The antibody Fv in this study covered an acidic surface of a DUF5666 domain-containing protein from an unclassified Shewanella: strands lined with glutamate and aspartate, their neighboring loops and the C-terminal tail.

Target sequence: MKKLIKNTAIIITSSLIYLSSSAIAAEIEGVISSVDNQQQTIEIHNTKLLVDNRTRIENSRMNFSDLRPGMYVEVDYIYLNNKLVATEIDLDD

Starting design: VH: EVKLVESGGGLVKPGGSLKLSCTASGIFISEIIMSWVRQIPEKRLEWVASISGDGSTSYPDSVKGRFTISRDNVRNILYLQMSSLRSEDTALYYCARRGRNGYWGQGTLVTVSS VL: DIVMTQAAFSNPVTLGTSASISCRSTKSVLSSYGIYFLYWYLQKPGQSPQLLIYQLSNRASGVPDRFSSSGSGTDFTLRISRVEAEDVGVYYCAQSHEGRWTFGGGTKLEIK

This is the structural model for those sequences.
Amino acid sequence: MKKLIKNTAIIITSSLIYLSSSAIAAEIEGVISSVDNQQQTIEIHNTKLLVDNRTRIENSRMNFSDLRPGMYVEVDYIYLNNKLVATEIDLDD
Amino acid sequence: EVKLVESGGGLVKPGGSLKLSCTASGIFISEIIMSWVRQIPEKRLEWVASISGDGSTSYPDSVKGRFTISRDNVRNILYLQMSSLRSEDTALYYCARRGRNGYWGQGTLVTVSS
Amino acid sequence: DIVMTQAAFSNPVTLGTSASISCRSTKSVLSSYGIYFLYWYLQKPGQSPQLLIYQLSNRASGVPDRFSSSGSGTDFTLRISRVEAEDVGVYYCAQSHEGRWTFGGGTKLEIK
């Protein structure tokens, strides 16, 4: 049980822990090229990122509806359910 | 854990050239802004170059035309090519990330002296 | 470029008391979105700078809540409550408004 629990950190939470256990910070920074309101995604450098209810935008001072193409942003993200999901978005200059 | 390790510093004569490297691990530099910042030990910090994810570069007037920032996204290495070096370019050169995730390397010393 | 100005030394403080470090900019660092692109860094002896505060008042990850920062216009203050010996070092304010970093000259925190 104990040995299986240590090894199953990869098995039980494969999508989230696999991304976190790679020891790579998943960060992207750039200009928002497009915003898809129906899918709730933003695109930066041809990378689409899902923005969901848990994403902190400007430390929870902004919502998805405030995001526009042309904004320069710094984004932390994770890989979850075969999608890239933004966890934190901050406006930058 | 993110680590930034600078190398390539040394002694160079005025008018000379030097190329600095910053090896990054724990983060991919291809999608973020990376910068070089210099410091005379425990004195003023001065930004000298940035490169963004799209490859755009920027420099202050003090080094524009003499310094060139570049990167190798496959090897995850940031470079600073310095040319026409002057005594006032003598400093500890840091590889750094600005903003909320503010990572800094340990620096590599460049000494420009006759 | 925007010039950032700091006094070279703080008033000496006794361990466990509060310290304040001031920073002034020659121009506003407020973005059109209402966000101050103002940062505080600590450089401990023999170490590289480390981020304390981003965007005026947000603490970086792992920074204790005894560090706080405030300001408006062109005047900014870092406050350290209950100063500890490990807080010794040089504190730099910085701005990155419009993508161009500039740093203050640094303020050395003095104990006793």

All structures and outcomes here were computed, not measured. Each variant was made from the best design so far, the incumbent, and compared with it. Binder residues are marked VH or VL, unmarked residues belong to the target, and numbering is sequential along each chain.

## Variant 1: CDR-L3

VL His97→Asp, Glu98→Asp and Gly99→Pro changed a stretch that hydrogen-bonded to the target's last residue, Asp93. The variant was predicted to be a far weaker binder than the starting design, which stayed. No reliable pose emerged. Extra negative charge near the acidic tail, or proline's constrained backbone, may have been responsible.

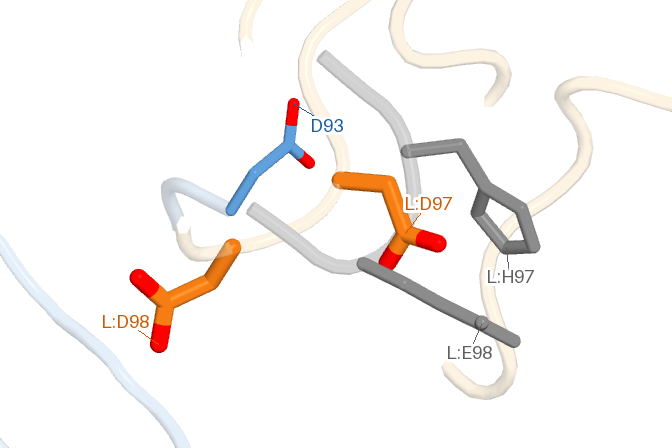
VL His97→Asp and Glu98→Asp near Asp93, with old side chains gray, new ones orange and target residues blue. The close-ups each come from a single predicted structure, whose polar contacts are dashed; the description keeps to bonds found in a majority of the models.

## Variant 2: Aromatics in CDR-H3

VH Arg98→Phe and Arg100→Phe replaced arginines that formed salt bridges, the first with Glu29 and Asp92, the second with Asp76 and Asp90. In the prediction, the pair seemed to strongly disfavor complex formation. The binding mode became uncertain, plausibly because neutral rings cannot balance carboxylates.

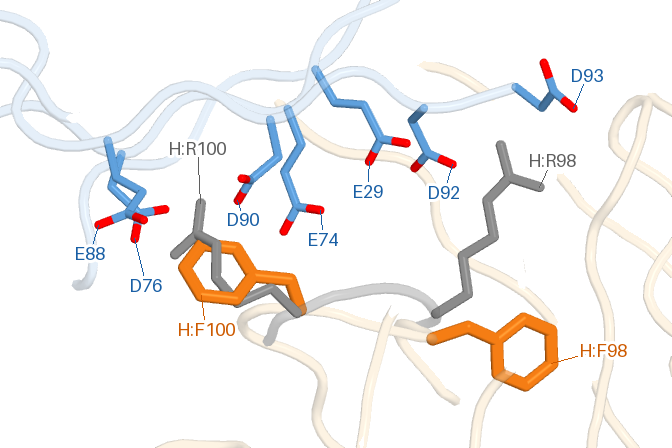
VH Arg98→Phe and Arg100→Phe overlaid on the incumbent's pose, near Glu29, Asp76, Asp90 and Asp92.

## Variant 3: Both ends of the site

VH Glu31→Phe changed a residue touching Ile28, Glu29 and His45. With it came VL Phe37→Tyr, which lay against Leu91, Asp92 and Asp93, and VL Glu98→Gly, whose backbone bonded to Asp93. The variant was expected to bind more avidly, and became the incumbent.

VH Phe31 rested against Ile28 and His45 and kept the backbone bond to Glu29, while VL Tyr37 added hydrogen bonds along the tail. Shedding glutamates near an acidic target probably helped too, though no mutation was tested alone.

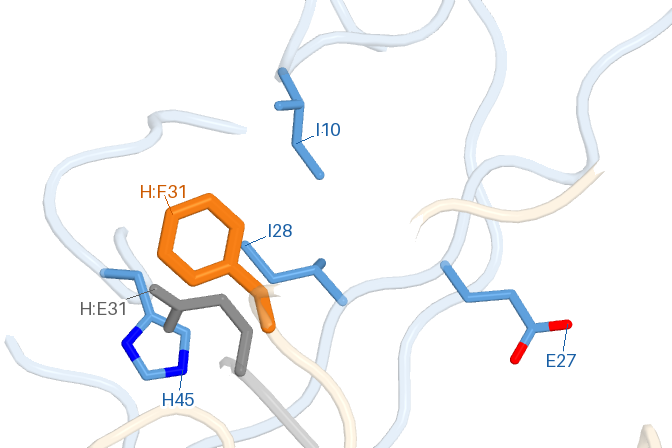
VH Glu31→Phe beside Glu27, Ile28 and His45.

## Variant 4: Charges to amides

VH Asp54→Asn altered a residue that grazed His45, and VH Arg100→Asn one that paired with Asp76 and Asp90 and leaned on Glu88. By prediction, this variant might well bind far less tightly. It could not be placed with confidence, and the missing arginine was the likelier cause, since asparagine is short and uncharged.

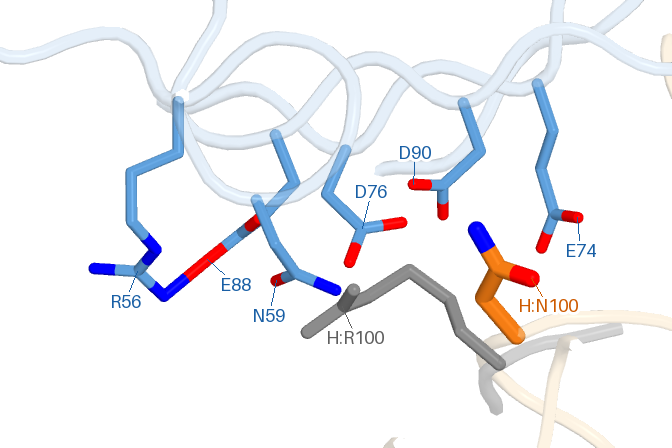
VH Arg100→Asn overlaid on the incumbent's pose, near Asp76, Glu88 and Asp90.

## Variant 5: A side chain in CDR-H2

VH Gly53→Ile added bulk where glycine had only brushed His45. The computed result was a loss in binding. The isoleucine met His45, but VH Phe31 lost that contact, and VH Ile32 and Ile33 parted from Ile28 and Tyr72, respectively. The new side chain apparently crowded CDR-H1.

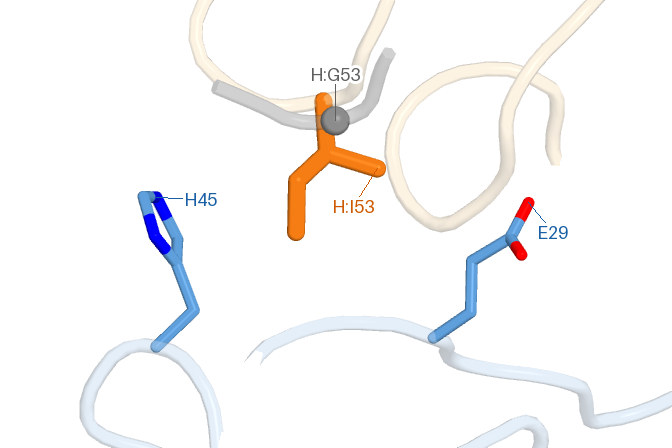
VH Gly53→Ile beside Glu29 and His45.

## Variant 6: Across the loops

VH Phe31→Ile, VH Arg98→Gly and VL Tyr33→Phe came together. The old phenylalanine lay on Ile28 and His45, the arginine bridged Glu29 and Asp92, and the tyrosine touched Met71, Leu91 and Asp93. The set was a major setback for predicted binding and gave no dependable pose. Losing the arginine's charge was one plausible cause.

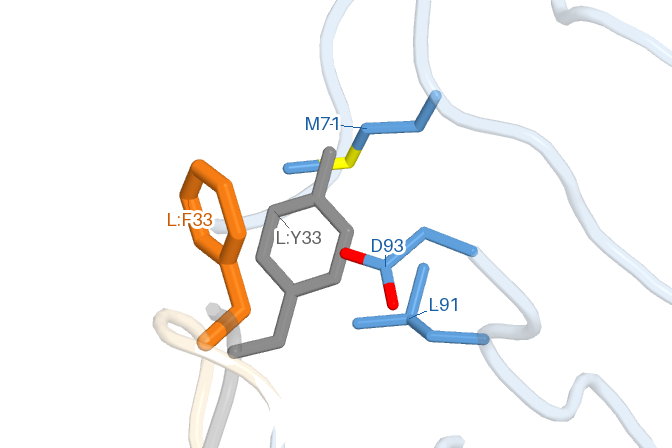
VL Tyr33→Phe overlaid on the incumbent's pose, near Met71, Leu91 and Asp93.

## Variant 7: Histidine in CDR-H1

VH Ile33→His replaced a residue that sat against Glu29 and Tyr72 and bonded to Glu29 through its backbone. The variant was modelled as the weaker binder. Histidine kept the backbone bond but lost the packing, and the salt bridge from VH Arg98 to Glu29 disappeared, as did some VL bonds to Asp93. The ring may have fitted this spot poorly.

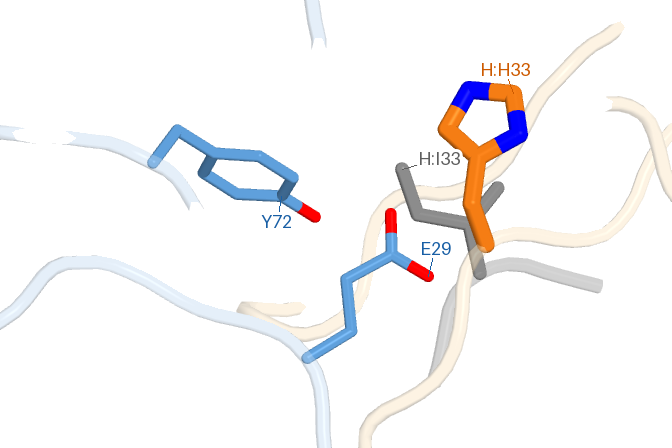
VH Ile33→His beside Glu29 and Tyr72.

## Variant 8: A leucine in each chain

VH Arg97→Leu removed the salt-bridge partner of Glu27, Glu29 and Glu74, while VL Gly98→Leu enlarged a residue that skimmed Asp92. Together they appeared, in the model, to disfavor complex formation greatly. No convincing pose remained, probably because leucine left the glutamate cluster without a countercharge, although the VL mutation could have contributed.

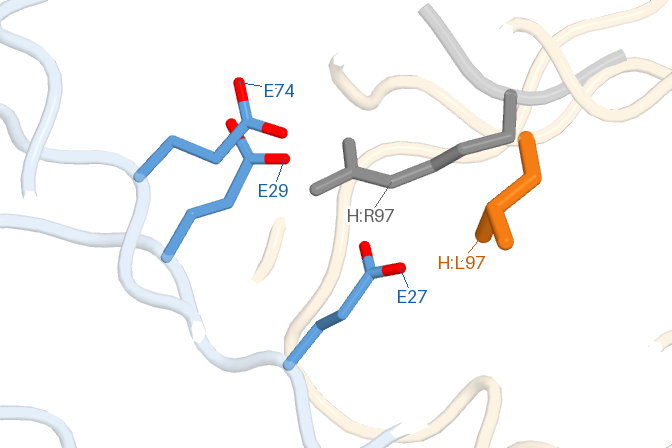
VH Arg97→Leu overlaid on the incumbent's pose, near Glu27, Glu29 and Glu74.

## Variant 9: Moving a positive charge

VH Ile32→Lys changed a residue lying along Glu27, Ile28 and Glu29. It came with VH Arg98→Gly, at the bridge to Glu29 and Asp92, and VL Tyr37→Phe, at the hydrogen bonds to the tail. The variant was predicted to bind much less avidly, and its pose was unreliable. The added lysine apparently could not make up for the missing arginine and hydroxyl, and may itself have disturbed packing.

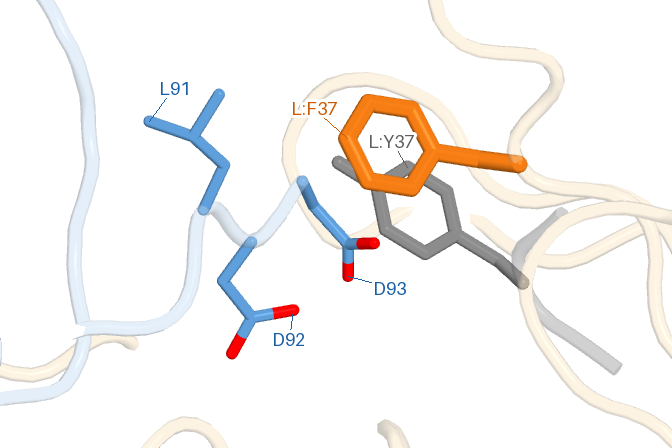
VL Tyr37→Phe beside Leu91, Asp92 and Asp93.

## Variant 10: An isomer swap

VH Ile32→Leu reshaped that same side chain along Glu27, Ile28 and Glu29. Taken alone, it might well tighten binding, according to the prediction, and it was carried forward.

Leucine stayed against Glu27 and Ile28. Farther away, hydrogen bonds appeared from VL Tyr33 to Tyr72, VL Tyr39 to Asp92 and VL Gly98 to Asp93, while VL Ser32 released Asp93. The benefit may have come from a subtle reseating of the whole Fv.

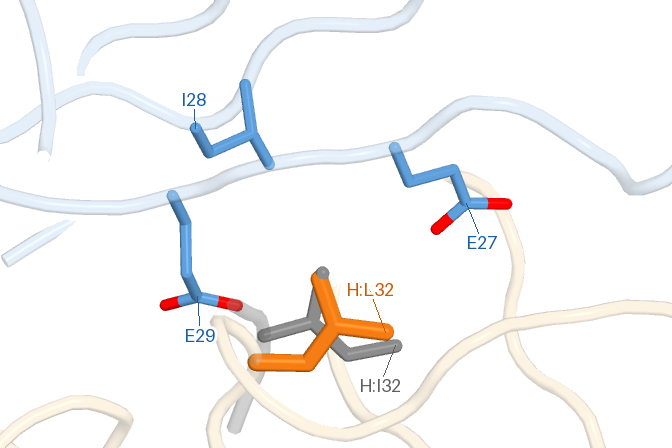
VH Ile32→Leu beside Glu27, Ile28 and Glu29.

## Variant 11: The tyrosines by the tail

VH Ile27→His changed a contact with Glu27, while VL Tyr37→Arg and Tyr39→Ser replaced hydrogen-bond partners of Asp93 and Asp92, respectively. The result was a large loss in computed binding. With no trustworthy pose the cause stayed open, but added positive charge seemed insufficient to replace the existing fit.

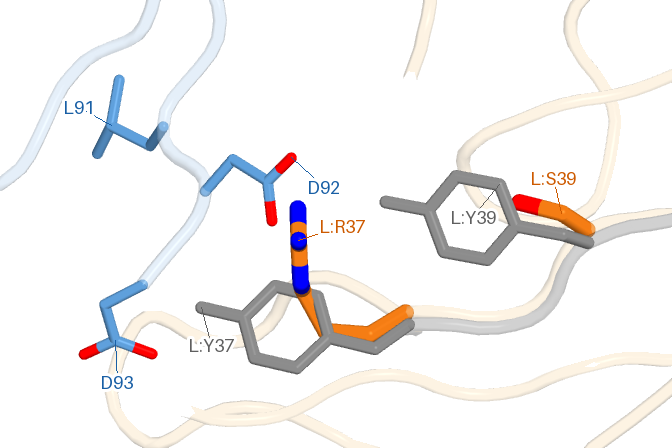
VL Tyr37→Arg and Tyr39→Ser overlaid on the incumbent's pose, near Leu91, Asp92 and Asp93.

## Variant 12: Trading arginines

VH Ile27→Val shortened the residue against Glu27, VH Arg98→Asn replaced the partner of Glu29 and Asp92, and VL Tyr37→Arg revisited the contact with Asp92 and Asp93. The combination was a severe setback for modelled binding.

VL Arg37 did form salt bridges with both aspartates, but VH Asn98 held no lasting contact and VH Val27 scarcely reached the target. The new bridges apparently could not repay those losses.

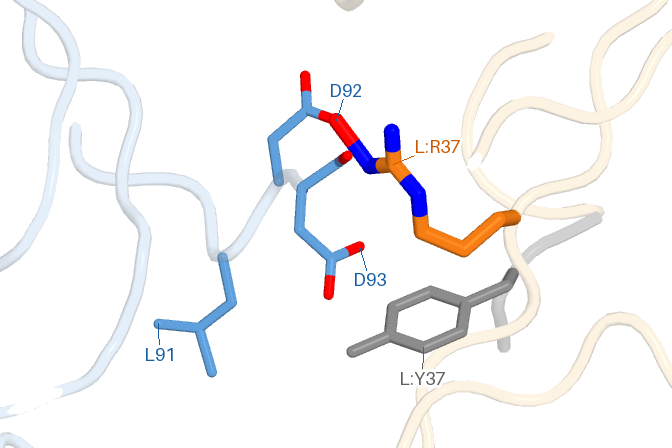
VL Tyr37→Arg beside Leu91, Asp92 and Asp93.

## Variant 13: Position 33 in both chains

VH Ile33→Gly removed a side chain resting on Glu29, and VL Tyr33→Asn shrank one that touched Met71 and Leu91 and bonded to the Tyr72 backbone. The variant was predicted to be the stronger binder and took over as incumbent.

VH Gly33 kept the backbone bond to Glu29, while VL Asn33 only grazed Leu91. Hydrogen bonds formed from VH Gly53 to Tyr72, VL Ser31 to Asp93 and VL Tyr37 to Leu91, although salt bridges to Glu29 and Glu88 were lost. Smaller side chains may have let neighboring residues settle closer.

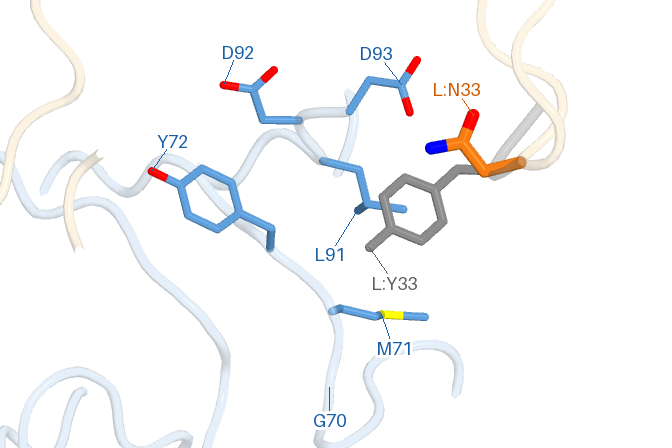
VL Tyr33→Asn near Met71, Tyr72 and Leu91.

## Variant 14: The edge of CDR-H1

VH Gly26→Glu added an acid where glycine made a backbone-to-backbone bond with Ala25. It seemed to leave predicted complex formation essentially unaffected and was not kept. VH Ile27 slipped off Glu27, but the backbone bond survived, presumably because it did not depend on the side chain.

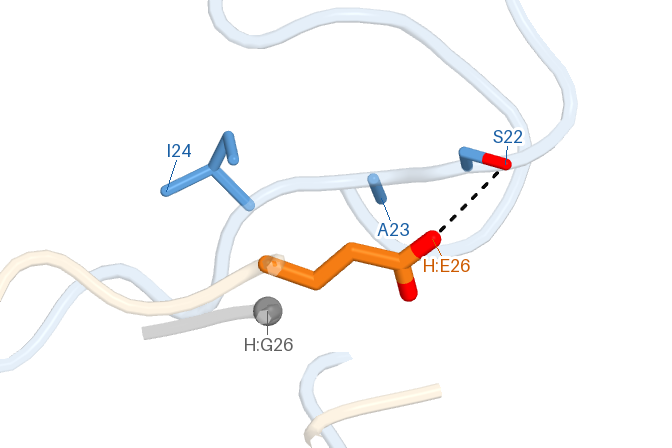
VH Gly26→Glu near Ser22, Ala23 and Ile24.

## Variant 15: The light-chain rim

VL Ser31→Gly and Asn58→Asp changed hydrogen-bond partners of Asp93 and Asn59, respectively, and VL Ser61→Thr a residue without stable contact. The variant was expected to bind about as well as the incumbent, which remained.

VL Asp58 kept the bond to Asn59 and gained a salt bridge with Arg61, but sat near the like-charged Glu58, and VL Gly31 let go of Asp93. These effects may have cancelled.

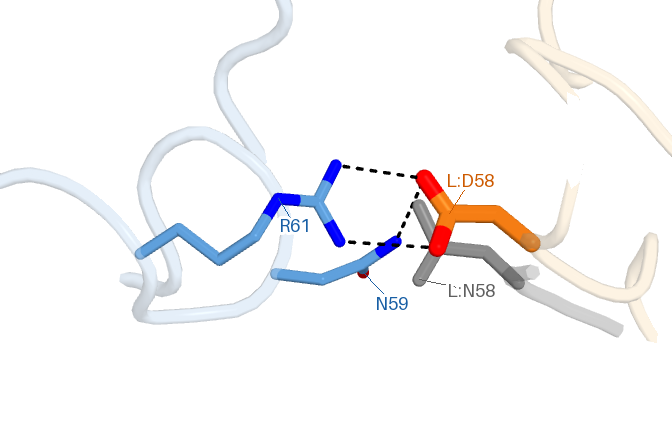
VL Asn58→Asp beside Asn59 and Arg61.

## Variant 16: Rings to leucines

VH Phe31→Leu changed the contact with Ile28 and His45, while VH Tyr103→Leu and VL Ser31→Thr replaced residues hydrogen-bonded to Glu27 and Asp93, respectively. The model suggested this variant might well bind far less tightly.

VH Leu31 preserved its predecessor's contacts, but the other new residues disengaged, and VH Arg97 lost its bridge to Glu29. Damage to the polar network was therefore the likelier explanation.

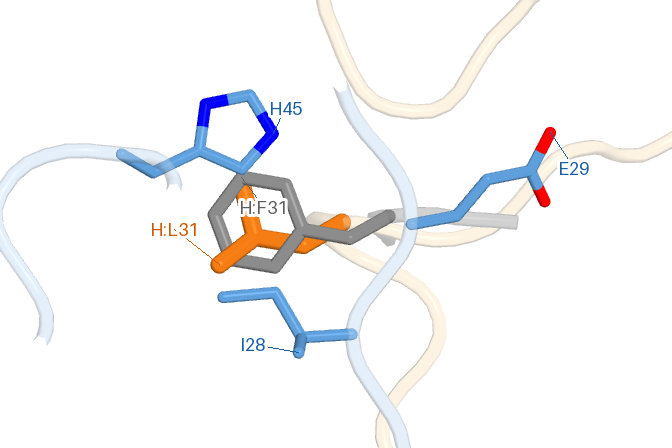
VH Phe31→Leu beside Ile28, Glu29 and His45.

## Variant 17: Aspartates in the second loops

VH Ser52→Asp and VL Ser96→Gly changed residues that lightly touched Tyr72 and Asp93, respectively, and VL Asn58→Asp again altered the partner of Asn59. The computed result was a gain in binding, and all were kept.

VH Asp52 settled against Tyr72, VL Asp58 bridged to Arg61, and VL Gly96 remained marginal. VH Arg100 traded Asp76 for Glu88 and Asn59, while VH Arg98 lost its bridge to Asp92. Since VL Asp58 had also appeared in a neutral variant, the gain probably depended on its companions.

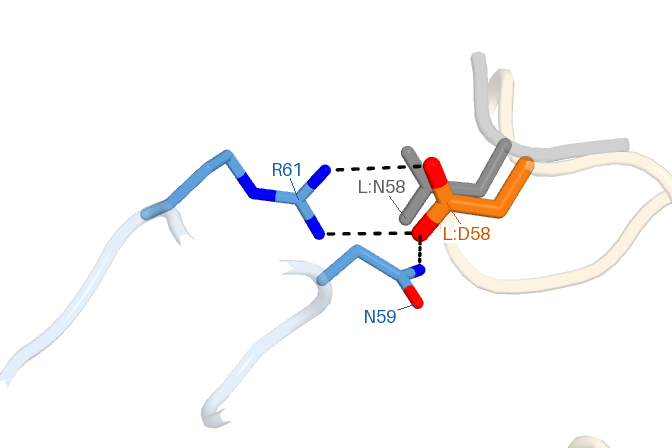
VL Asn58→Asp with target residues Asn59 and Arg61.

## What the predictions favored

Variant 17 was the best design overall, with far better predicted binding than the start. It carried VH Glu31→Phe, Ile32→Leu, Ile33→Gly and Ser52→Asp, plus VL Tyr33→Asn, Phe37→Tyr, Asn58→Asp, Ser96→Gly and Glu98→Gly.

Final design: VH: EVKLVESGGGLVKPGGSLKLSCTASGIFISFLGMSWVRQIPEKRLEWVASIDGDGSTSYPDSVKGRFTISRDNVRNILYLQMSSLRSEDTALYYCARRGRNGYWGQGTLVTVSS VL: DIVMTQAAFSNPVTLGTSASISCRSTKSVLSSNGIYYLYWYLQKPGQSPQLLIYQLSDRASGVPDRFSSSGSGTDFTLRISRVEAEDVGVYYCAQGHGGRWTFGGGTKLEIK

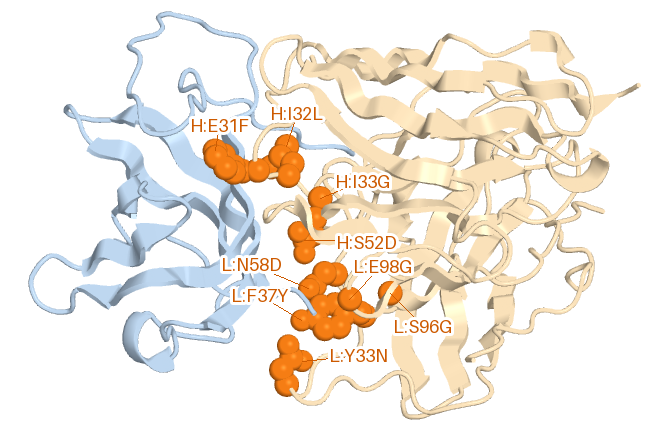
The final complex, with the target pale blue, the binder pale orange and side chains that differ from the start as orange spheres.

The predictions favored a basic, polar CDR-H3 over the acidic strands: VH Arg97 against Glu27, Glu29 and Glu74, VH Arg100 against Glu88 and Asp90, and VH Asn101 and Tyr103 hydrogen-bonding to Glu27. Beside it, they favored hydrophobic VH Phe31 and Leu32 on Ile28, with backbone bonds to Ala25 and Glu29. The tail suited hydrogen-bond donors such as VL Tyr37, and an acid fitted at VL 58, where Arg61 offered a partner.

The changes to avoid were histidine at VH 33, bulk at VH 53 and replacement of the CDR-H3 arginines. That last caution rested on combined mutations and was least certain for VH Arg98, which ended without its salt bridges. Even on this acidic surface, the placement of a positive charge seemed to matter more than simply adding one.